# Tuning a minibinder against Norrin

The binder covered a mixed surface on Norrin: an extended strand at the N-terminus of the chain shown, a hydrophobic patch on nearby strands, and a rim of lysines and arginines. All structures and binding outcomes here came from computer prediction, and none was measured in an experiment.

Norrin sequence: MRKHVLAASFSMLSLLVIMGDTDSKTDSSFIMDSDPRRCMRHHYVDSISHPLYKCSSKMVLLARCEGHCSQASRSEPLVSFSTVLKQPFRSSCHCCRPQTSKLKALRLRCSGGMRLTATYRYILSCHCEECNS

Starting binder, 81 residues: PPPELDEYEVYNAQGKLLFTIEVPVSDEDSIEAVYLLAYAFQNGILDENSSKEELLEFLEEQMDNPDGLEELVEEVYKSLQ

Predicted structure:
């Protein structure tokens, strides 16, 4: 069970204690999954209106992917055994991106009794993936 | 097997705890409702004196899929008392 604190102030007090996972399975873990700043889905409320028509805005729950993914550079073992162009370092970069999403519809009430439908992809889960994919 | 639940604590703009509610992690409509209610309380759109009908009307105006939220609203309203 996770606890969510929904408060108005910028400082979300005492989040660190709950997000500090206490389960230390250090055996096989290069574990970033207990890091409270790791790539995660975060909810927020936003106001949505149509860019061209006069419509009442709607407050909508959205999600964003935010947090740390691994970035590393390592020595490229001297590639004296390779004829390929040598680079002294090999780098990897991972980006926090949506993994799964679903299509949702939003209906706006507009002038003249008109109703418009906006569609968007709602993020269901986030993951780290290579930034160039 | 029982559904996994998350707990939500909702505060007003003055930092007063208004209610606590447990919601299944898979119930995205109820989660949306809780966040929208929290936003409304924090911005003065709703307050502790809001009726059940006002809570439900707010959700019906904002949500695309507001059906089936009467039990959640009842639980929130009882917590505000």

In the starting model, the binder's first strand paired with Norrin R2 to L6 through backbone hydrogen bonds. Its first helix lay across Norrin L6, H43, V45, M59 and L61, while its second helix and the following loop reached Norrin M59, R107 and R109. Each variant was made from the best design so far, called the parent, and compared with it.

Variant 1. Replacement D6A, in the binder's first strand, left predicted binding essentially unchanged. The aspartate had rested against Norrin R2 and H4 and hydrogen-bonded to both, whereas alanine only grazed them. Nearby, the salt bridge to Norrin K3 passed from binder E9 to E7, and binder Y8 reached Norrin L6. Either the lost bonds mattered little or these shifts compensated. The parent was kept.

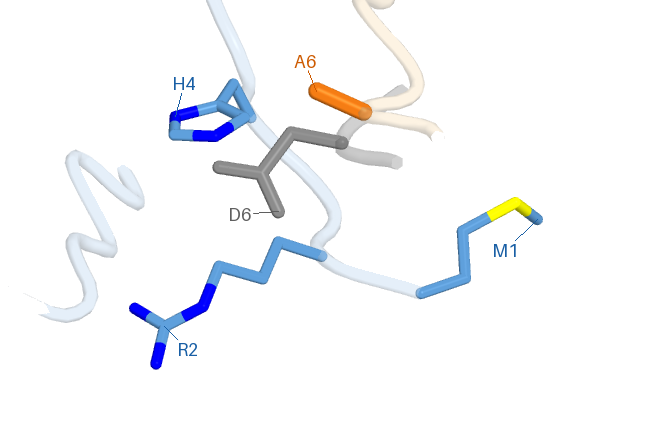
D6A beside Norrin M1, R2 and H4, with the old side chain gray, the new one orange and target residues blue. The close-ups each come from a single predicted structure, whose polar contacts are dashed; a bond that most other predictions lack is treated as absent in the text.

Variant 2. With D64A, in the loop after the binder's second helix, predicted binding stayed about the same. Alanine gave up the salt bridge to Norrin R107 and only brushed Norrin A105, while binder E61 gained a backbone hydrogen bond to Norrin K58. The aspartate apparently offered little net benefit, as is common when a salt bridge competes with water. Alanine was not adopted.

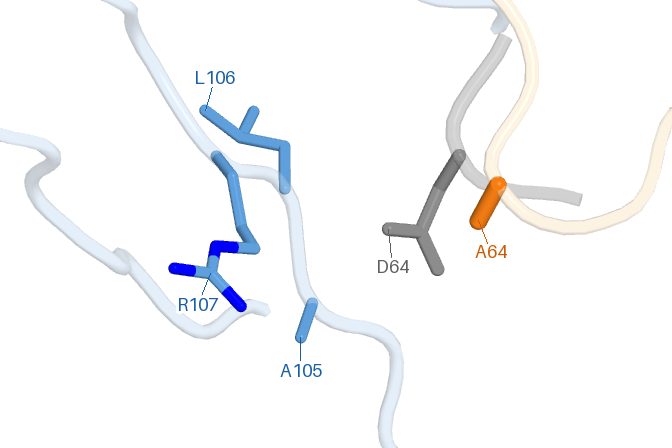
D64A with Norrin A105, L106 and R107.

Variant 3. Q62N, in the second helix, improved predicted binding. Asparagine carries the same amide as glutamine on a side chain one carbon shorter, and it kept both the packing against Norrin M59 and the hydrogen bond to that residue's backbone. Elsewhere, binder E7 gained a salt bridge to Norrin K3, and binder E61 lost its bridge to Norrin R109. The shorter amide may have fitted more snugly, but the contacts did not clearly explain the gain. This variant became the parent.

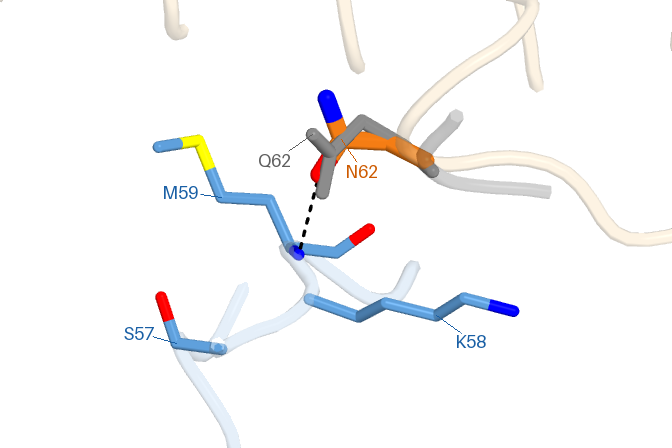
Q62N near Norrin S57, K58 and M59.

Variant 4. E7W and Y8I in the first strand, together with E32W in the first helix, greatly reduced predicted binding. In the parent, E7 had paired with the Norrin backbone and formed a salt bridge to Norrin K3, Y8 had leaned on Norrin H4, and E32 had touched Norrin L61. The variant could not be placed reliably on the target. Two bulky tryptophans may have crowded the interface, but no single replacement could be blamed, and all were dropped.

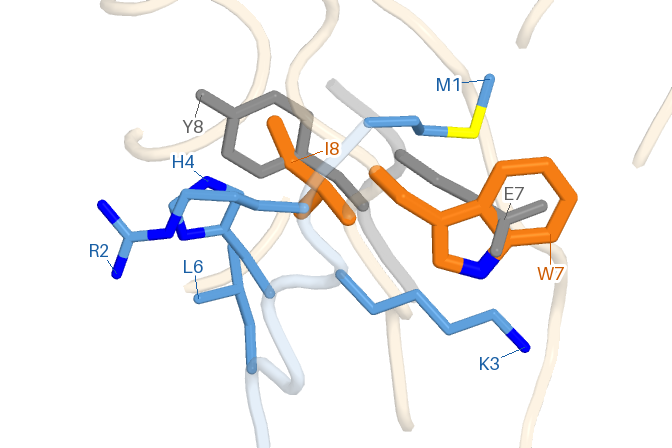
E7W and Y8I, laid onto the parent's pose, with Norrin M1, R2, K3, H4 and L6.

Variant 5. Three adjacent replacements in the first strand, E7T, Y8N and E9L, sharply reduced predicted binding. They removed both glutamates that had paired with Norrin K3, along with the ring that had lain against Norrin H4, and no dependable pose emerged. Lost charge pairing or asparagine's low preference for strands could have contributed, though the effects were not separable. The parent stood.

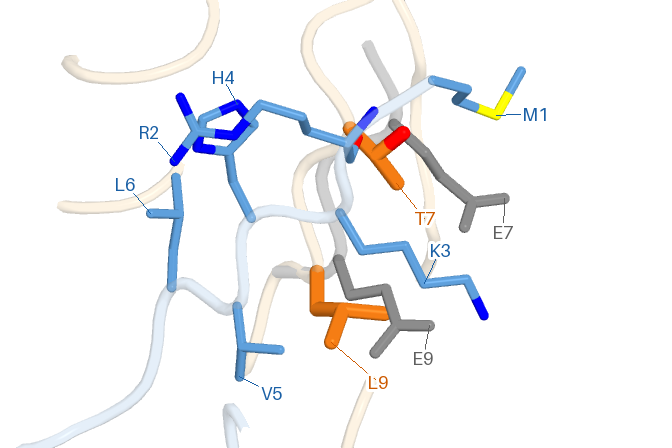
E7T and E9L, overlaid on the parent's pose, along Norrin M1 to L6.

Variant 6. The loop replacement D64E improved predicted binding. In this parent, the aspartate had formed a salt bridge only with Norrin K58. Glutamate bridged both Norrin K58 and R107, lay against L106 and hydrogen-bonded to the backbone of R107. One extra methylene probably let the same charge reach further into the basic rim while adding some nonpolar contact. E64 was carried forward alongside N62.

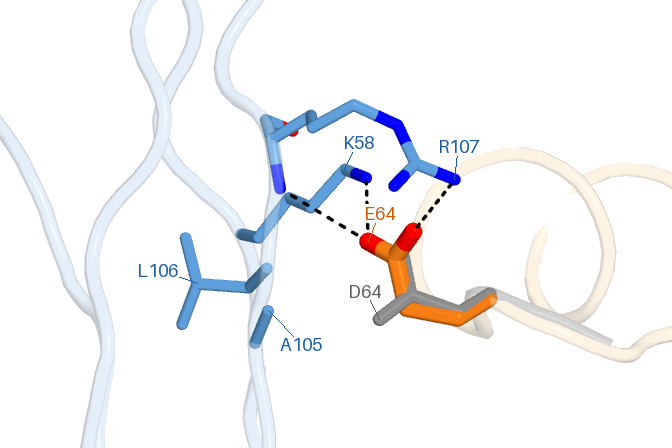
D64E among Norrin K58, A105, L106 and R107.

Variant 7. After Y35V, in the first helix, predicted binding was greatly reduced. The tyrosine had spanned Norrin L6, H43 and L61 and hydrogen-bonded to H43, linking the target's N-terminal strand to its hydrophobic patch. With valine, the binder's position became uncertain. A small, branched side chain presumably could not fill that space, and it also suits helices less well. Y35 stayed.

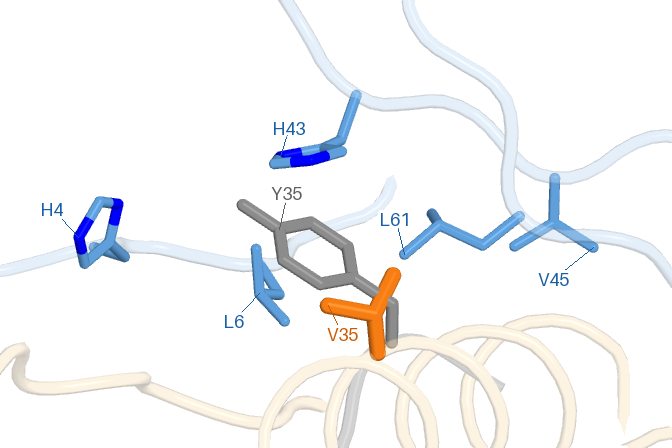
Y35V, laid onto the parent's pose, with Norrin H4, L6, H43, V45 and L61.

Variant 8. E64P, in the loop, also reduced predicted binding by a wide margin. Proline removed the carboxylate that had engaged Norrin K58 and R107, and the resulting complex was too uncertain to interpret. Since alanine had been tolerated here in the starting design, lost charge may not have been the whole cause, and proline's rigid backbone may have distorted the loop. Glutamate was retained.

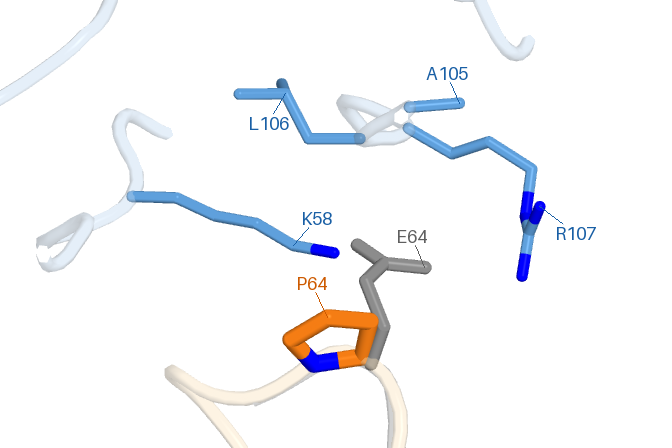
E64P, superimposed on the parent's pose, beside Norrin K58, A105, L106 and R107.

Variant 9. Combining E9Q in the first strand with F58W and E61F in the second helix improved predicted binding. Binder Q9 kept the backbone pairing with Norrin H4 and L6 but lost its contact with K3. W58 rested on Norrin M59, as phenylalanine had. Where E61 had only skimmed Norrin K58, F61 lay against Norrin R109 and made a backbone hydrogen bond to it. Aromatic rings pack well against methionine and arginine, which may have helped, although the gain could be credited only to the set. All three entered the parent.

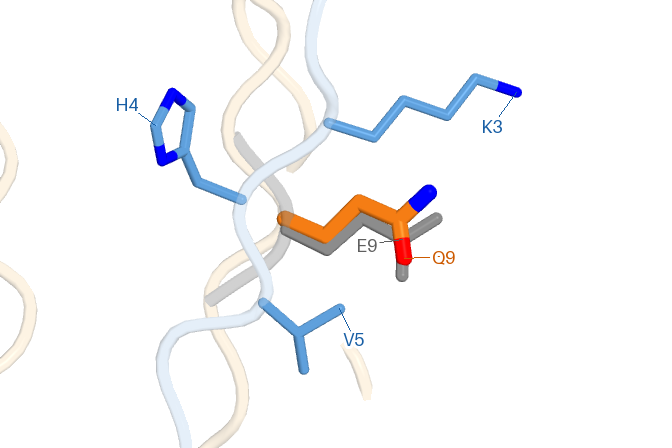
E9Q next to Norrin K3, H4 and V5.

Variant 10. Y11E in the first strand, with the second-helix reversions W58F and F61E, reduced predicted binding. Binder E11 kept the backbone pairing with Norrin L6 and the contact with A7, but no longer covered V5. F58 still met Norrin M59, while E61 made only glancing contact with Norrin K58 and R109. The result was consistent with a benefit from W58 and F61, but a new charge beside the target's nonpolar strand could also have been responsible. None was kept.

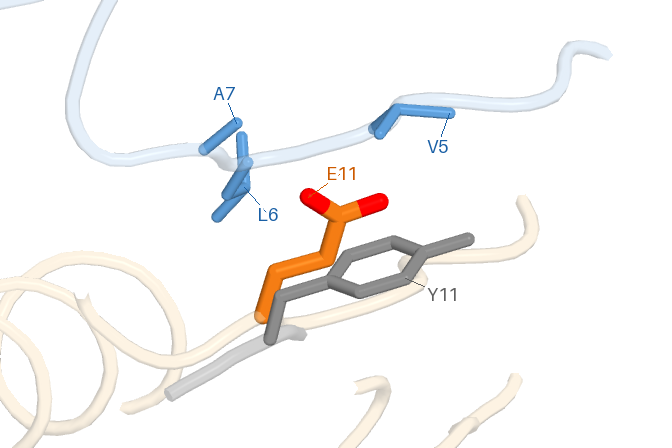
Y11E alongside Norrin V5, L6 and A7.

Variant 11. With E32V, in the first helix, predicted binding was strongly reduced. Valine touched Norrin L61 just as glutamate had, so the local contacts did not explain the drop. Further away, binder F61 lost both its packing and its hydrogen bond with Norrin R109, which may have reflected a shift in how the binder sat. E32 remained.

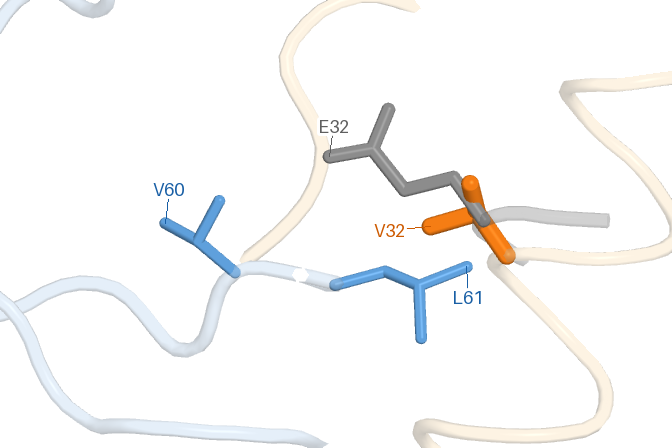
E32V with Norrin V60 and L61.

Variant 12. Y39M, further along the first helix, greatly reduced predicted binding. The tyrosine had covered Norrin V45 and M59, and the methionine variant had no trustworthy placement. Methionine is hydrophobic too, but its thin, flexible chain probably could not stand in for a broad, rigid ring. The parent kept Y39.

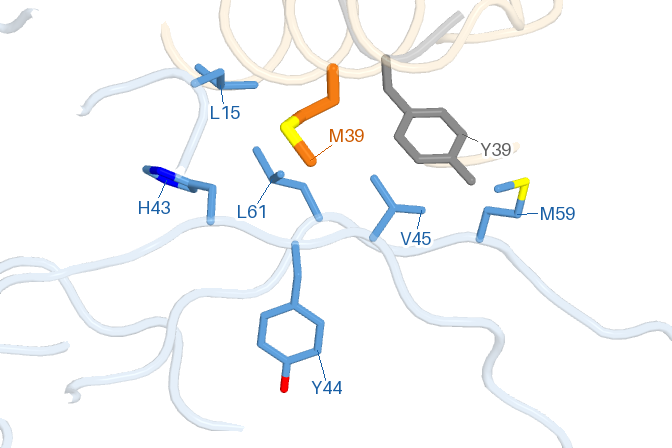
Y39M, laid onto the parent's pose, with Norrin L15, H43, Y44, V45, M59 and L61.

Variant 13. Y8L in the first strand, A13K in the following loop and E64D in the later loop together reduced predicted binding severely. Y8 had rested on Norrin H4 and A13 had grazed Norrin A8 and S11, but neither new residue held a consistent contact. Binder D6 also lost its hydrogen bonds to Norrin R2 and H4. D64 kept Norrin K58 and L106 but let go of R107. With two regions disturbed at once, the cost could not be apportioned, and the set was discarded.

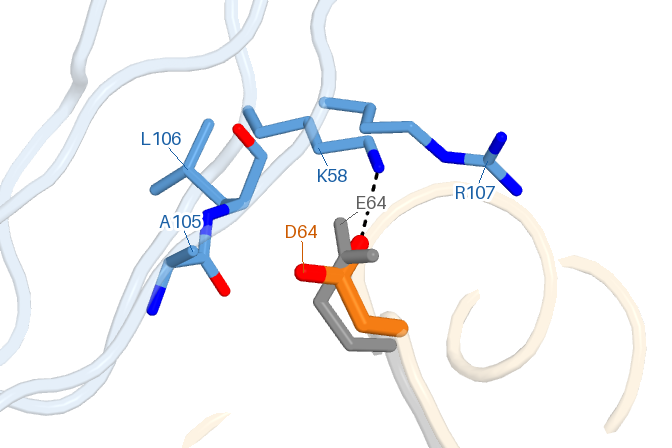
E64D in variant 13, with Norrin K58, A105, L106 and R107.

Variant 14. E64D alone reduced predicted binding. Aspartate still paired with Norrin K58, touched L106 and hydrogen-bonded to the target backbone, but the salt bridge to R107 was gone. Binder F61 also came away from Norrin R109. This mirrored variant 6 and supported the value of glutamate's reach, so E64 stayed. The loss was smaller than in variant 13, suggesting that Y8L, A13K or both had added harm there.

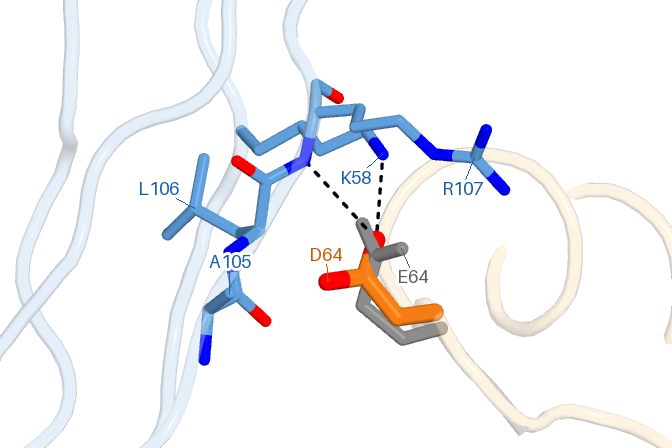
E64D alone, beside Norrin K58, A105, L106 and R107.

Variant 15. When L5F in the first strand was combined with L36M in the first helix and E64M in the loop, predicted binding was greatly reduced. L5 had scarcely reached Norrin M1 and R2, L36 had sat on Norrin V45 and M59, and E64 had held the basic rim. No reliable complex was obtained. Methionine cannot form glutamate's salt bridges, but either of the other replacements could have shared the blame. The parent was retained.

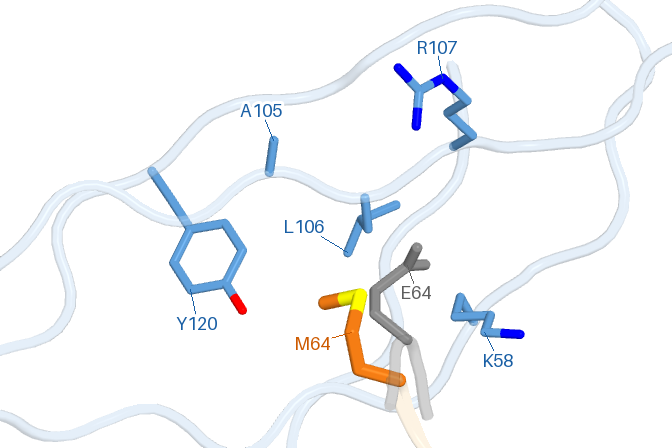
E64M, overlaid on the parent's pose, with Norrin K58, A105, L106, R107 and Y120.

Variant 16. Y11A, in the first strand, made no appreciable difference to predicted binding. Alanine preserved the backbone pairing with Norrin L6 and the contact with A7, although packing on Norrin V5 was lost, as was that of binder F61 on Norrin R109. Position 11 therefore seemed to work mainly through its backbone, and losing this ring was unlikely by itself to explain variant 10. The replacement was not taken up.

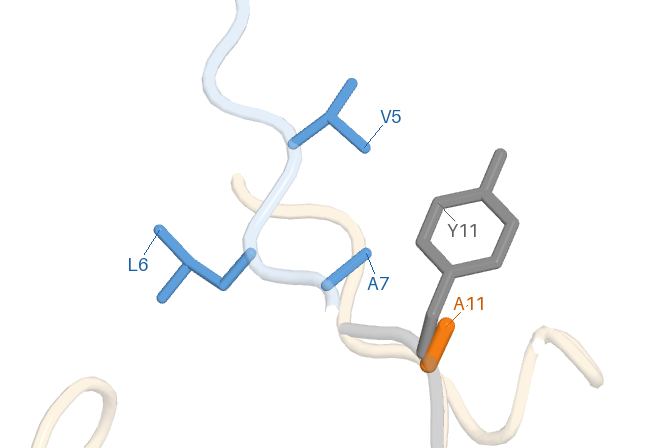
Y11A near Norrin V5, L6 and A7.

Variant 17. A13S, in the loop after the first strand, left predicted binding about level. Alanine had lightly touched Norrin A8 and S11, and serine brushed only A8, as suited a peripheral position. Binder F61 again lost its packing on Norrin R109 without a clear penalty, which argued against that contact being essential. The parent stayed as it was.

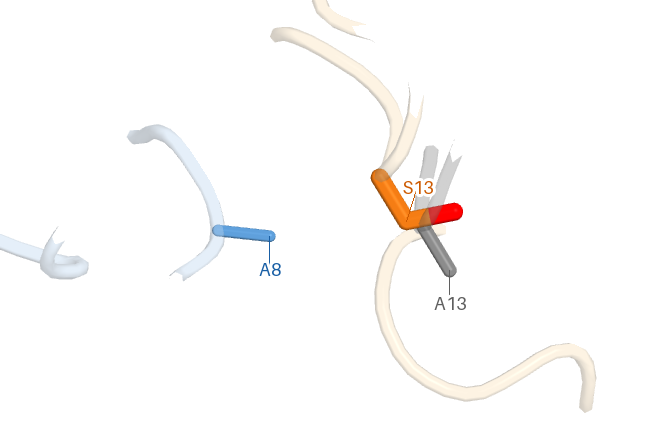
A13S beside Norrin A8.

Variant 18. With Q42K, near the end of the first helix, predicted binding was effectively unchanged. Glutamine had hydrogen-bonded to the backbone of Norrin L6 and touched A7, whereas lysine found no lasting partner. Binder E7 gained a salt bridge to Norrin K3 and binder Y8 reached Norrin L6, perhaps offsetting the loss. Q42 was kept.

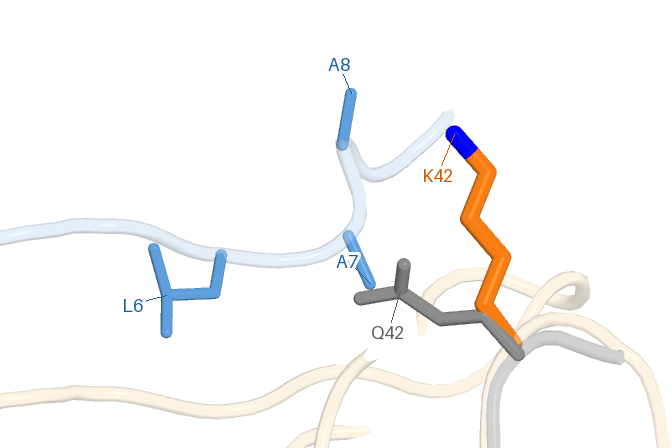
Q42K with Norrin L6, A7 and A8.

The best design was variant 9, which carried E9Q, F58W, E61F, Q62N and D64E. Its predicted binding was greatly improved over the start, and its interface was modelled with confidence.

Final binder: PPPELDEYQVYNAQGKLLFTIEVPVSDEDSIEAVYLLAYAFQNGILDENSSKEELLEWLEFNMENPDGLEELVEEVYKSLQ

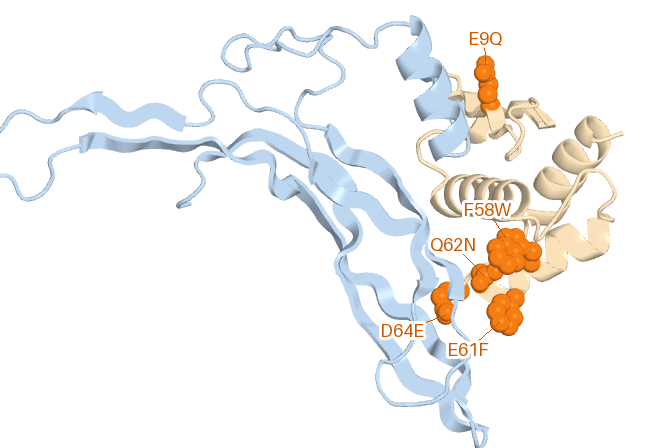
The final complex, with Norrin pale blue, the binder pale orange and the side chains that differ from the start as orange spheres.

Overall, the predictions favored a binder that paired a strand with Norrin R2 to L6, covered the hydrophobic patch with rings and reached the basic rim with a long acidic side chain. The clearest preferences were tyrosine at binder position 35, over Norrin L6, H43 and L61, tyrosine at 39, over Norrin V45 and M59, and glutamate at 64, between Norrin K58 and R107. Asparagine was favored over glutamine at binder position 62, and glutamate over valine at 32. Binder Q9, W58 and F61 were supported only as a group, while positions 6, 11, 13 and 42 each tolerated a single replacement.

The predictions disfavored trading binder Y35 or Y39 for the aliphatic side chains tried, shortening E64 or replacing it with proline. Every combination that replaced binder Y8 also fared poorly, although that position was never tested alone.